# Mutating a nanobody against FlaR

The target was the DNA topology modulation protein FlaR from Lachnospiraceae, possibly a single domain of it.

Target sequence: MKIHIIGCSGSGKTYLANALSKKYNISHFDLDDIQWDNNAKEYGKKRTLDERKALLQEILYNNDEWIIEGVYYAWVQQSFDEADKIYVLDMPGYLYKK

Starting nanobody, numbered sequentially rather than by an antibody scheme: EVQLLESGGGLVQPGGSLRLSCAASGFTSPLLYDSWVRQAPGKGPEWVSGISYDGSTTYYADSVKGRFTISRDNSKNTLYLQMNSLRAEDTAVYYCARTLRVSRGGYSAIVYRGQGTLVTVSS

Here is the predicted structure of the unmutated complex.
Amino acid sequence: MKIHIIGCSGSGKTYLANALSKKYNISHFDLDDIQWDNNAKEYGKKRTLDERKALLQEILYNNDEWIIEGVYYAWVQQSFDEADKIYVLDMPGYLYKK
Amino acid sequence: EVQLLESGGGLVQPGGSLRLSCAASGFTSPLLYDSWVRQAPGKGPEWVSGISYDGSTTYYADSVKGRFTISRDNSKNTLYLQMNSLRAEDTAVYYCARTLRVSRGGYSAIVYRGQGTLVTVSS
């Protein structure tokens, strides 16, 4: 099972990801861990677009099942394409795209 | 094909030492961190230690800081964990892993891992 949850900060996406991860025993990945390299020498360094896409590909290649959650839209097309389900949580701007 | 293979686990008395090794084969992404993650019986995974791709920065969980040392030999494509002053609570299966981050509790950030090596510290 491959699930993508998209929603803004405070929309409950992490809570839903944790609940689904427990229910289905599937690894959960937070796209903030891809967007930012918080362990770089420059704290909070934003990764380049190519780096973000490569990391997403690593996750999808190495995991047969996954739950991915985040606020990001522009660089996550591969996970949208591979997902069995996409959850769009209630927030401004995302509701009109369903 | 084996990507990560851990070795060096075993039975050791409290206060003893072990050195774990992780042989890597195949591609290694410069965007991932090398980490050791452990899982005690009946518990969830716990991140233990990590090292940056260039080897310049090492990271440790508070529970092992000062006792464990992570290192890497790039010529052998091998990651090490030197474990000193072992305690009963260090008993776990230890996994070599590639992770999105190091330090603290993002355990869902394990992109892939090996089969693990068992470390038993018998009091």

All structures and binding effects described here were predicted by computer, and none was measured experimentally.

1. With L32V in CDR1 and V111I in CDR3, the first mutant underperformed the starting nanobody, the initial reference, in silico. V32 still touched target L55 and gained a backbone hydrogen bond to target N39, but I111 lost the one to target N63. The pose shifted, and despite new contacts elsewhere, binder Y33 lost its hold on target D37.

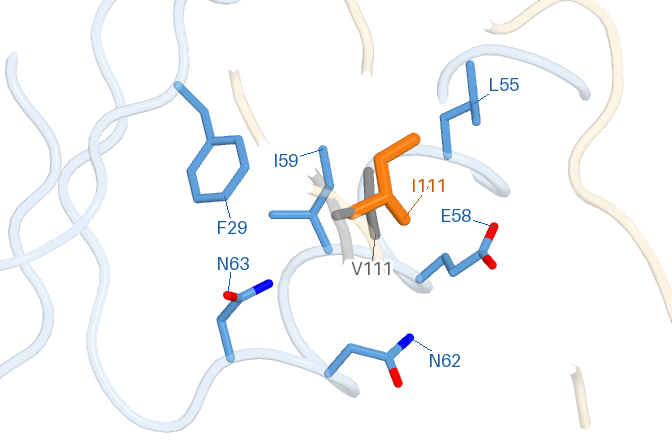
V111I beside target E58, I59 and N63, with the old side chain gray, the new one orange and target residues blue. These views use one predicted model apiece and draw its polar contacts as dashes; some don't hold up in repeat predictions, and the text doesn't count them.

2. Predicted binding was weaker with Y33N in CDR1 and S56P in CDR2. The tyrosine had hydrogen-bonded to target D37 and rested against D37 and N39, whereas the shorter asparagine only grazed N39. Proline gave up a faint contact with target K41. Binder Y53 took over contacts with D37, apparently without making up the loss.

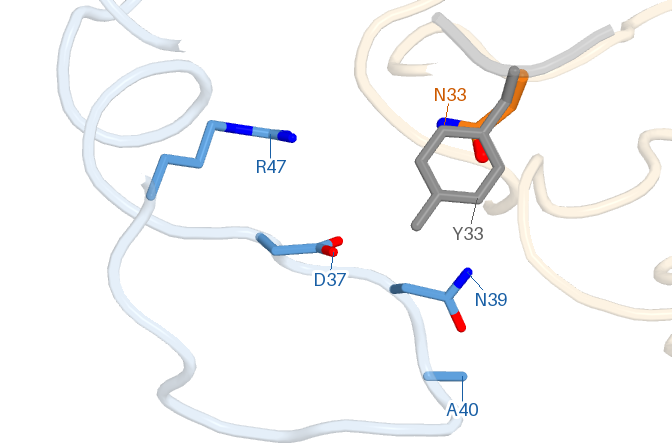
Y33N with target D37, N39, A40 and R47.

3. L100H, in CDR3, made a far poorer predicted binder. Leucine had nestled among target D33, I34, L55 and I59, a largely hydrophobic patch that probably suits a polar imidazole badly. The mutant could not be placed reliably, so its contacts were unknown.

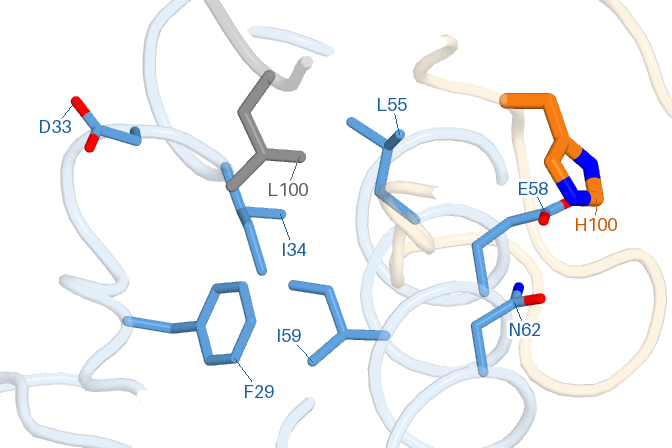
L100H laid onto the reference pose, among target D33, I34, L55 and I59.

4. The CDR3 pair S108E and A109K underperformed in silico. Serine's hydrogen bond to the backbone of target H28 disappeared, and lysine kept none of alanine's light contacts. Binder L100 also lost target D33. Neither new charge found a steady partner on the target.

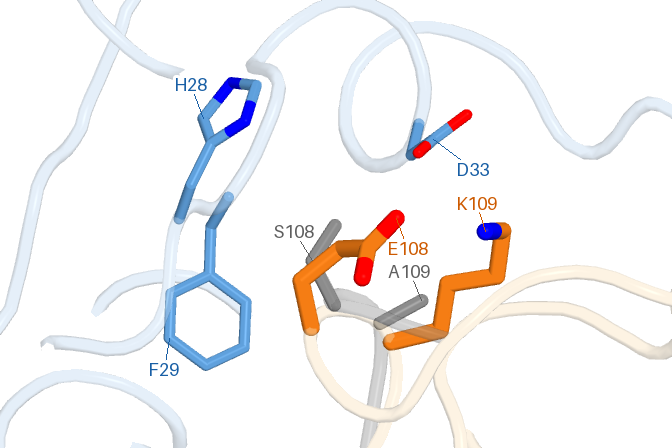
S108E and A109K near target H28, F29 and D33.

5. Combining Y33E with V111I left predicted binding far weaker. Glutamate hydrogen-bonded to target N39 but abandoned target D37, plausibly repelled by its like charge, and binder Y59 and V102 both lost N39. I111 kept valine's contacts and added target N62, so the contacts pointed toward position 33, although neither mutation was tested alone.

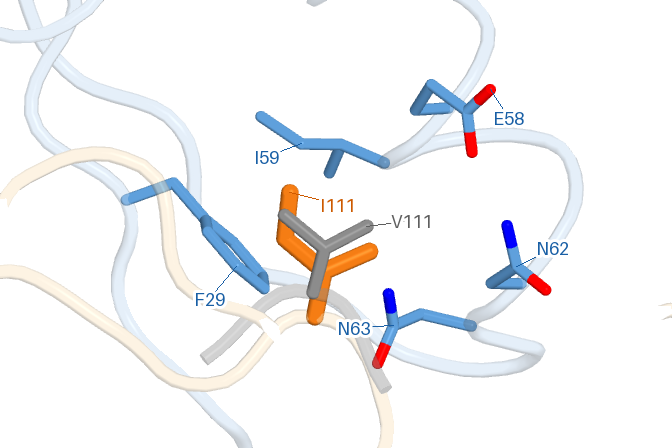
V111I with target E58, I59, N62 and N63.

6. On its own, Y33H underperformed by a wide margin in silico. Histidine made no lasting contact where tyrosine had held target D37 and N39. Binder Y59 lost its hydrogen bond too, and binder L100 parted from target I34. An aromatic ring alone was evidently insufficient here.

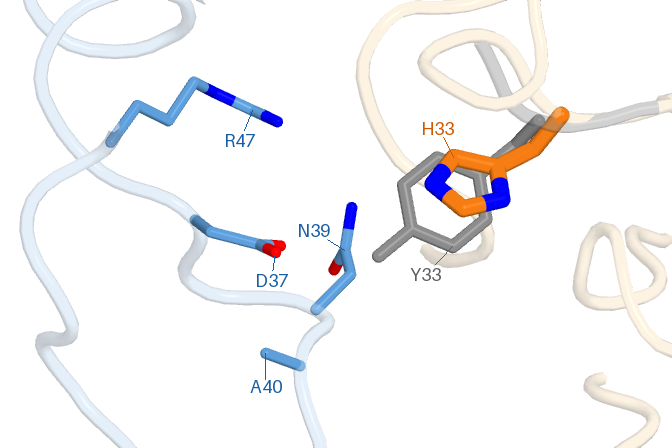
Y33H near target D37 and N39.

7. The CDR3 mutant V102Y was a poorer predicted binder. Tyrosine still lay against target N39, but without valine's backbone hydrogen bond. Binder Y59 also lost its bond to N39, and binder Y33 its packing against target D37, suggesting a disturbed fit along this target loop.

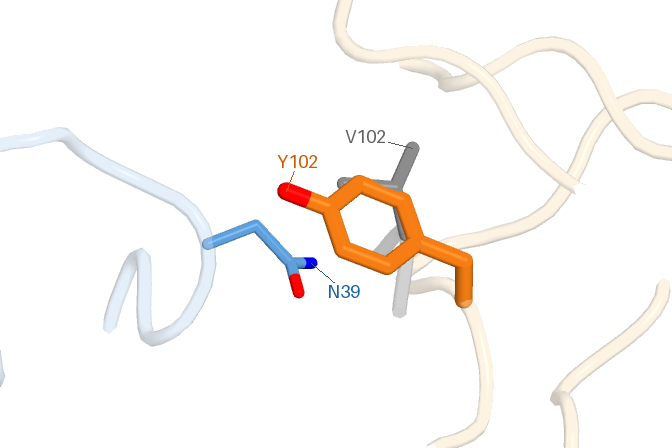
V102Y beside target N39.

8. L31Y, in CDR1, weakened predicted binding. Like leucine, tyrosine leaned on the target's helical residues E51 and L55, and binder S29 even gained a hydrogen bond to target E58. The contacts did not explain the decline.

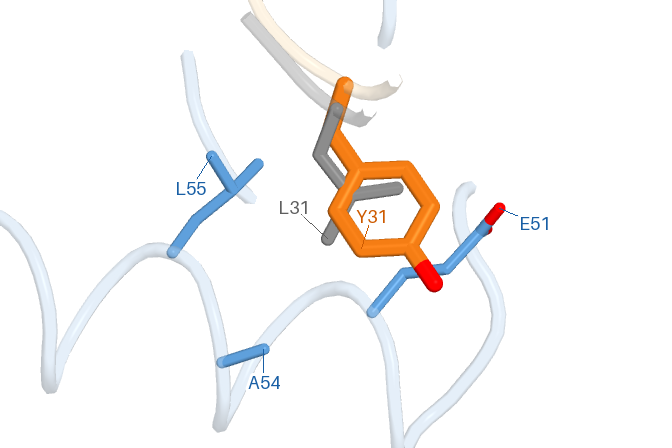
L31Y with target E51, A54 and L55.

9. Predicted binding was essentially unchanged by A109P in CDR3. Proline settled against target F29, which alanine had only brushed, while packing was lost between binder Y33 and target D37 and between binder L100 and target I34. These effects may have cancelled, and the mutation was not kept.

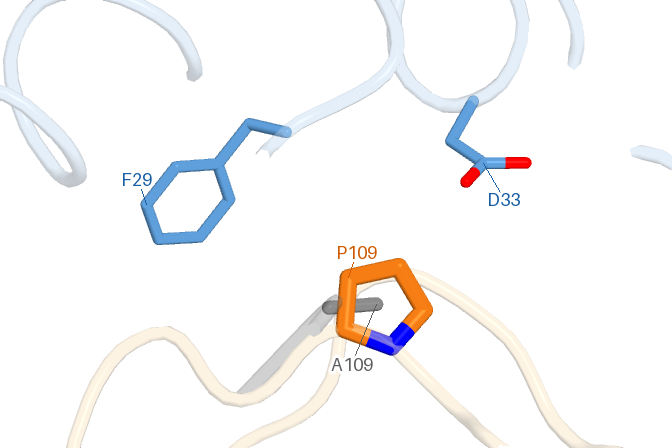
A109P beside target F29 and D33.

10. The Y33A mutant underperformed in silico. A methyl group could not replace tyrosine's contacts with target D37 and scarcely reached target N39. Binder Y59 again lost its hydrogen bond, hinting that the tyrosine at 33 also supported nearby interactions.

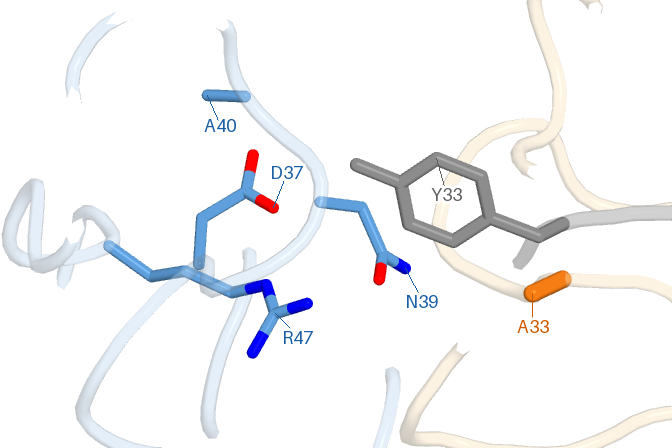
Y33A with target D37, N39, A40 and R47.

11. Y112P, at the end of CDR3, gave a much poorer predicted binder. Tyrosine's packing against target N62 dwindled to a glancing touch. Binder I110 gained contacts with target I59 and N63, but binder Y33, L100 and V111 lost packing against target D37, I59 and E58, respectively. Proline's constrained backbone may have rearranged the loop.

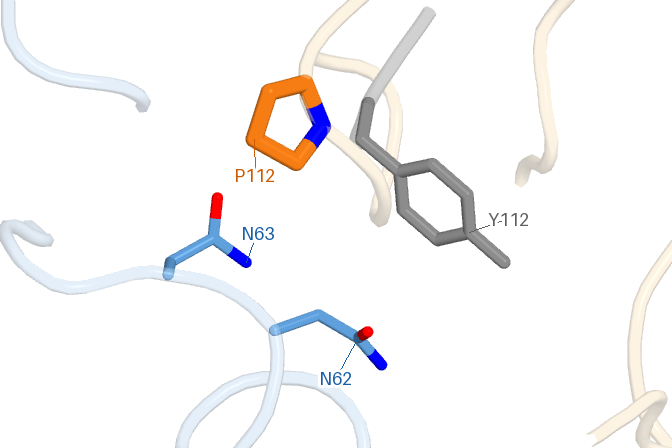
Y112P near target N62 and N63, with the old binder laid onto the new pose.

12. Together, Y59N in CDR2 and V102F in CDR3 outperformed the reference in silico, and this mutant replaced it. Asparagine gave up tyrosine's hydrogen bond to the backbone of target N39, while phenylalanine preserved valine's packing and backbone hydrogen bond with that residue. The ring may have covered N39 better, but the similar tyrosine had lost that bond and fared worse alone, so neither mutation could be credited separately.

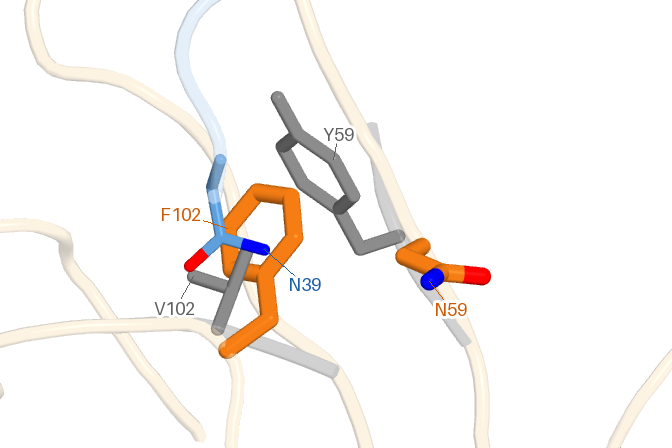
V102F and Y59N with target N39.

13. Predicted binding became far weaker when the new reference received the reversion F102V along with V111I. Valine retained the contacts with target N39, and isoleucine added target N62, while binder L100 lost target I59. These modest changes hardly accounted for so large a drop.

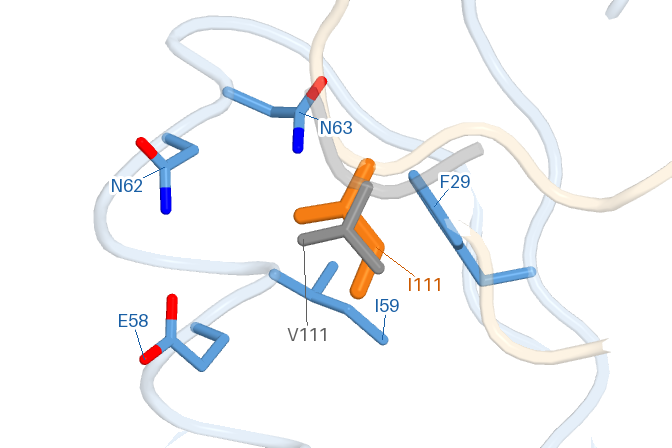
V111I among target F29, E58, I59, N62 and N63.

14. A mutant carrying L31N and S108H greatly underperformed in silico. Asparagine traded packing against target E51 for a hydrogen bond to target R47. Histidine lay against and hydrogen-bonded to target H28, which serine only skimmed in this reference, while binder L100 lost target I34. The new polar bonds may not have repaid the lost packing.

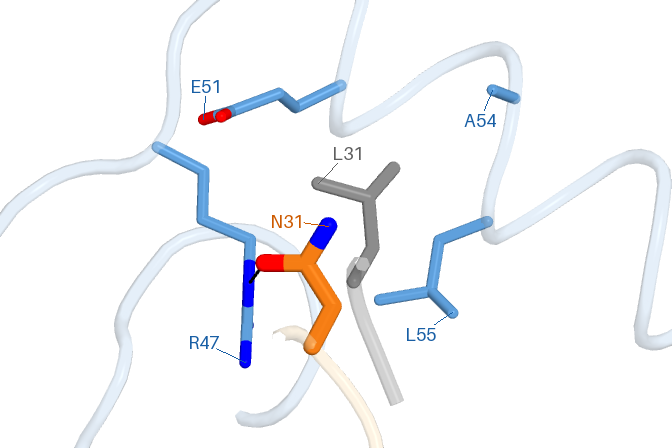
L31N with target R47, E51, A54 and L55.

15. Y33M produced a poorer predicted binder. Methionine kept contact with target N39 but, lacking tyrosine's ring and hydroxyl, none with target D37. Binder F102 lost its backbone hydrogen bond to N39, and binder L100 lost target I34. Hydrophobic bulk seemed an inadequate substitute.

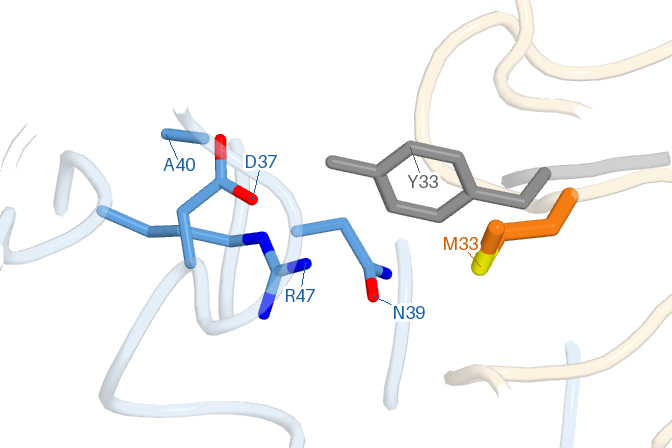
Y33M near target D37 and N39.

16. Applied to the current reference, L100H again made predicted binding far weaker. No trustworthy pose emerged, so the explanation remained an inference: the patch formed by target I34, L55 and I59 probably favored leucine's nonpolar side chain.

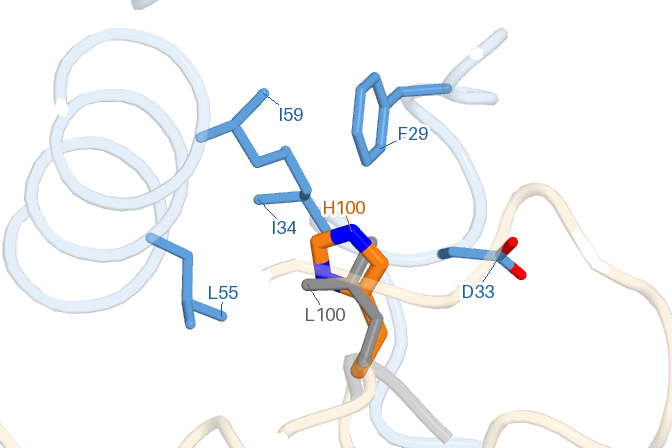
L100H laid onto the reference pose, with target F29, D33, I34, L55 and I59.

17. S108L yielded a better predicted binder and became the reference. Serine had made only slight contact with target H28, and leucine had no stable target contact at all. Instead, neighboring binder Y107 came to rest against target F29 and D30 and hydrogen-bonded to the D30 backbone, while binder L100 lost target L55. The benefit was probably indirect, through a change in CDR3 conformation.

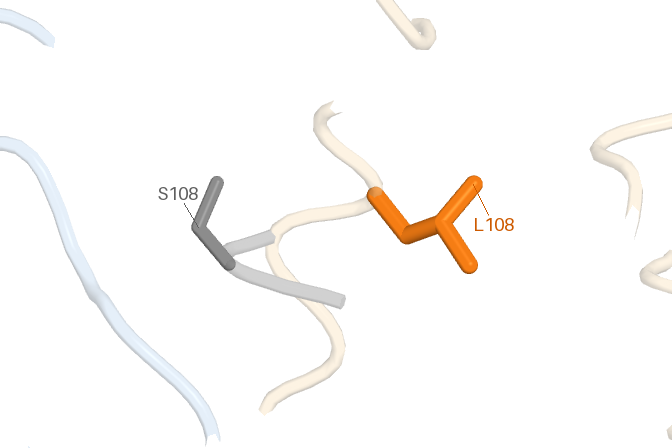
S108L, with the old binder laid onto the new pose.

18. With F102W and V111L, predicted binding was much weaker. Both larger side chains kept their predecessors' contacts, and L111 added target F29. Binder Y33, however, lost a hydrogen bond to the backbone of target A40, and binder L100 exchanged target I59 for L55. Extra bulk may have strained the fit, though the contacts did little to explain the size of the loss.

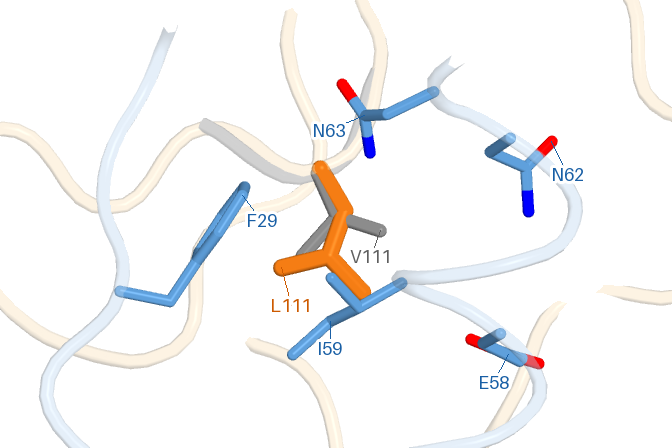
V111L with target F29, E58, I59, N62 and N63.

The best design overall was mutant 17, which carried Y59N, V102F and S108L. It far outperformed the starting nanobody in silico, and its interface was modelled with confidence.

Final sequence: EVQLLESGGGLVQPGGSLRLSCAASGFTSPLLYDSWVRQAPGKGPEWVSGISYDGSTTNYADSVKGRFTISRDNSKNTLYLQMNSLRAEDTAVYYCARTLRFSRGGYLAIVYRGQGTLVTVSS

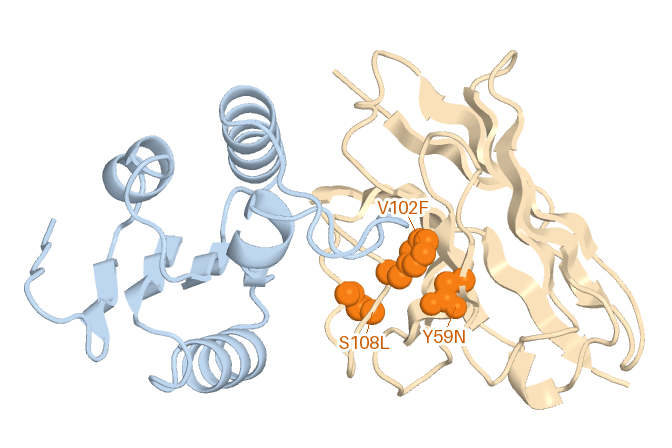
The final complex, with the target pale blue, the binder pale orange and side chains that differ from the start as orange spheres.

Against FlaR, the predictions favored an interface carried by CDR3 and CDR1. The clearest preferences were for leucine at binder position 100, against target F29, D33, I34 and I59, and tyrosine at binder position 33, packing and hydrogen-bonding along the target loop of D37, N39 and A40. Phenylalanine at binder position 102, with its backbone bonded to target N39, was favored together with asparagine at 59. Leucine at 108 apparently helped by letting binder Y107 engage target F29 and D30.

Around this core, the best model placed binder L31 and L32 against target L55, binder V111 against target E58 and I59 with a backbone bond to N63, and binder Y112 against target N62. Binder R101 and R104 formed salt bridges with target D33 and D30, respectively, although neither arginine was mutated to test its worth.

The predictions disfavored histidine at binder position 100, every tested replacement of Y33, tyrosine at 31 or 102, proline at 112 and the charged pair at 108 and 109. Mutants with a larger side chain at 111 always underperformed, though each carried a second mutation. Added contacts alone were a poor guide: the favored designs kept the hold on the target's N39 loop and its hydrophobic patch at the same time.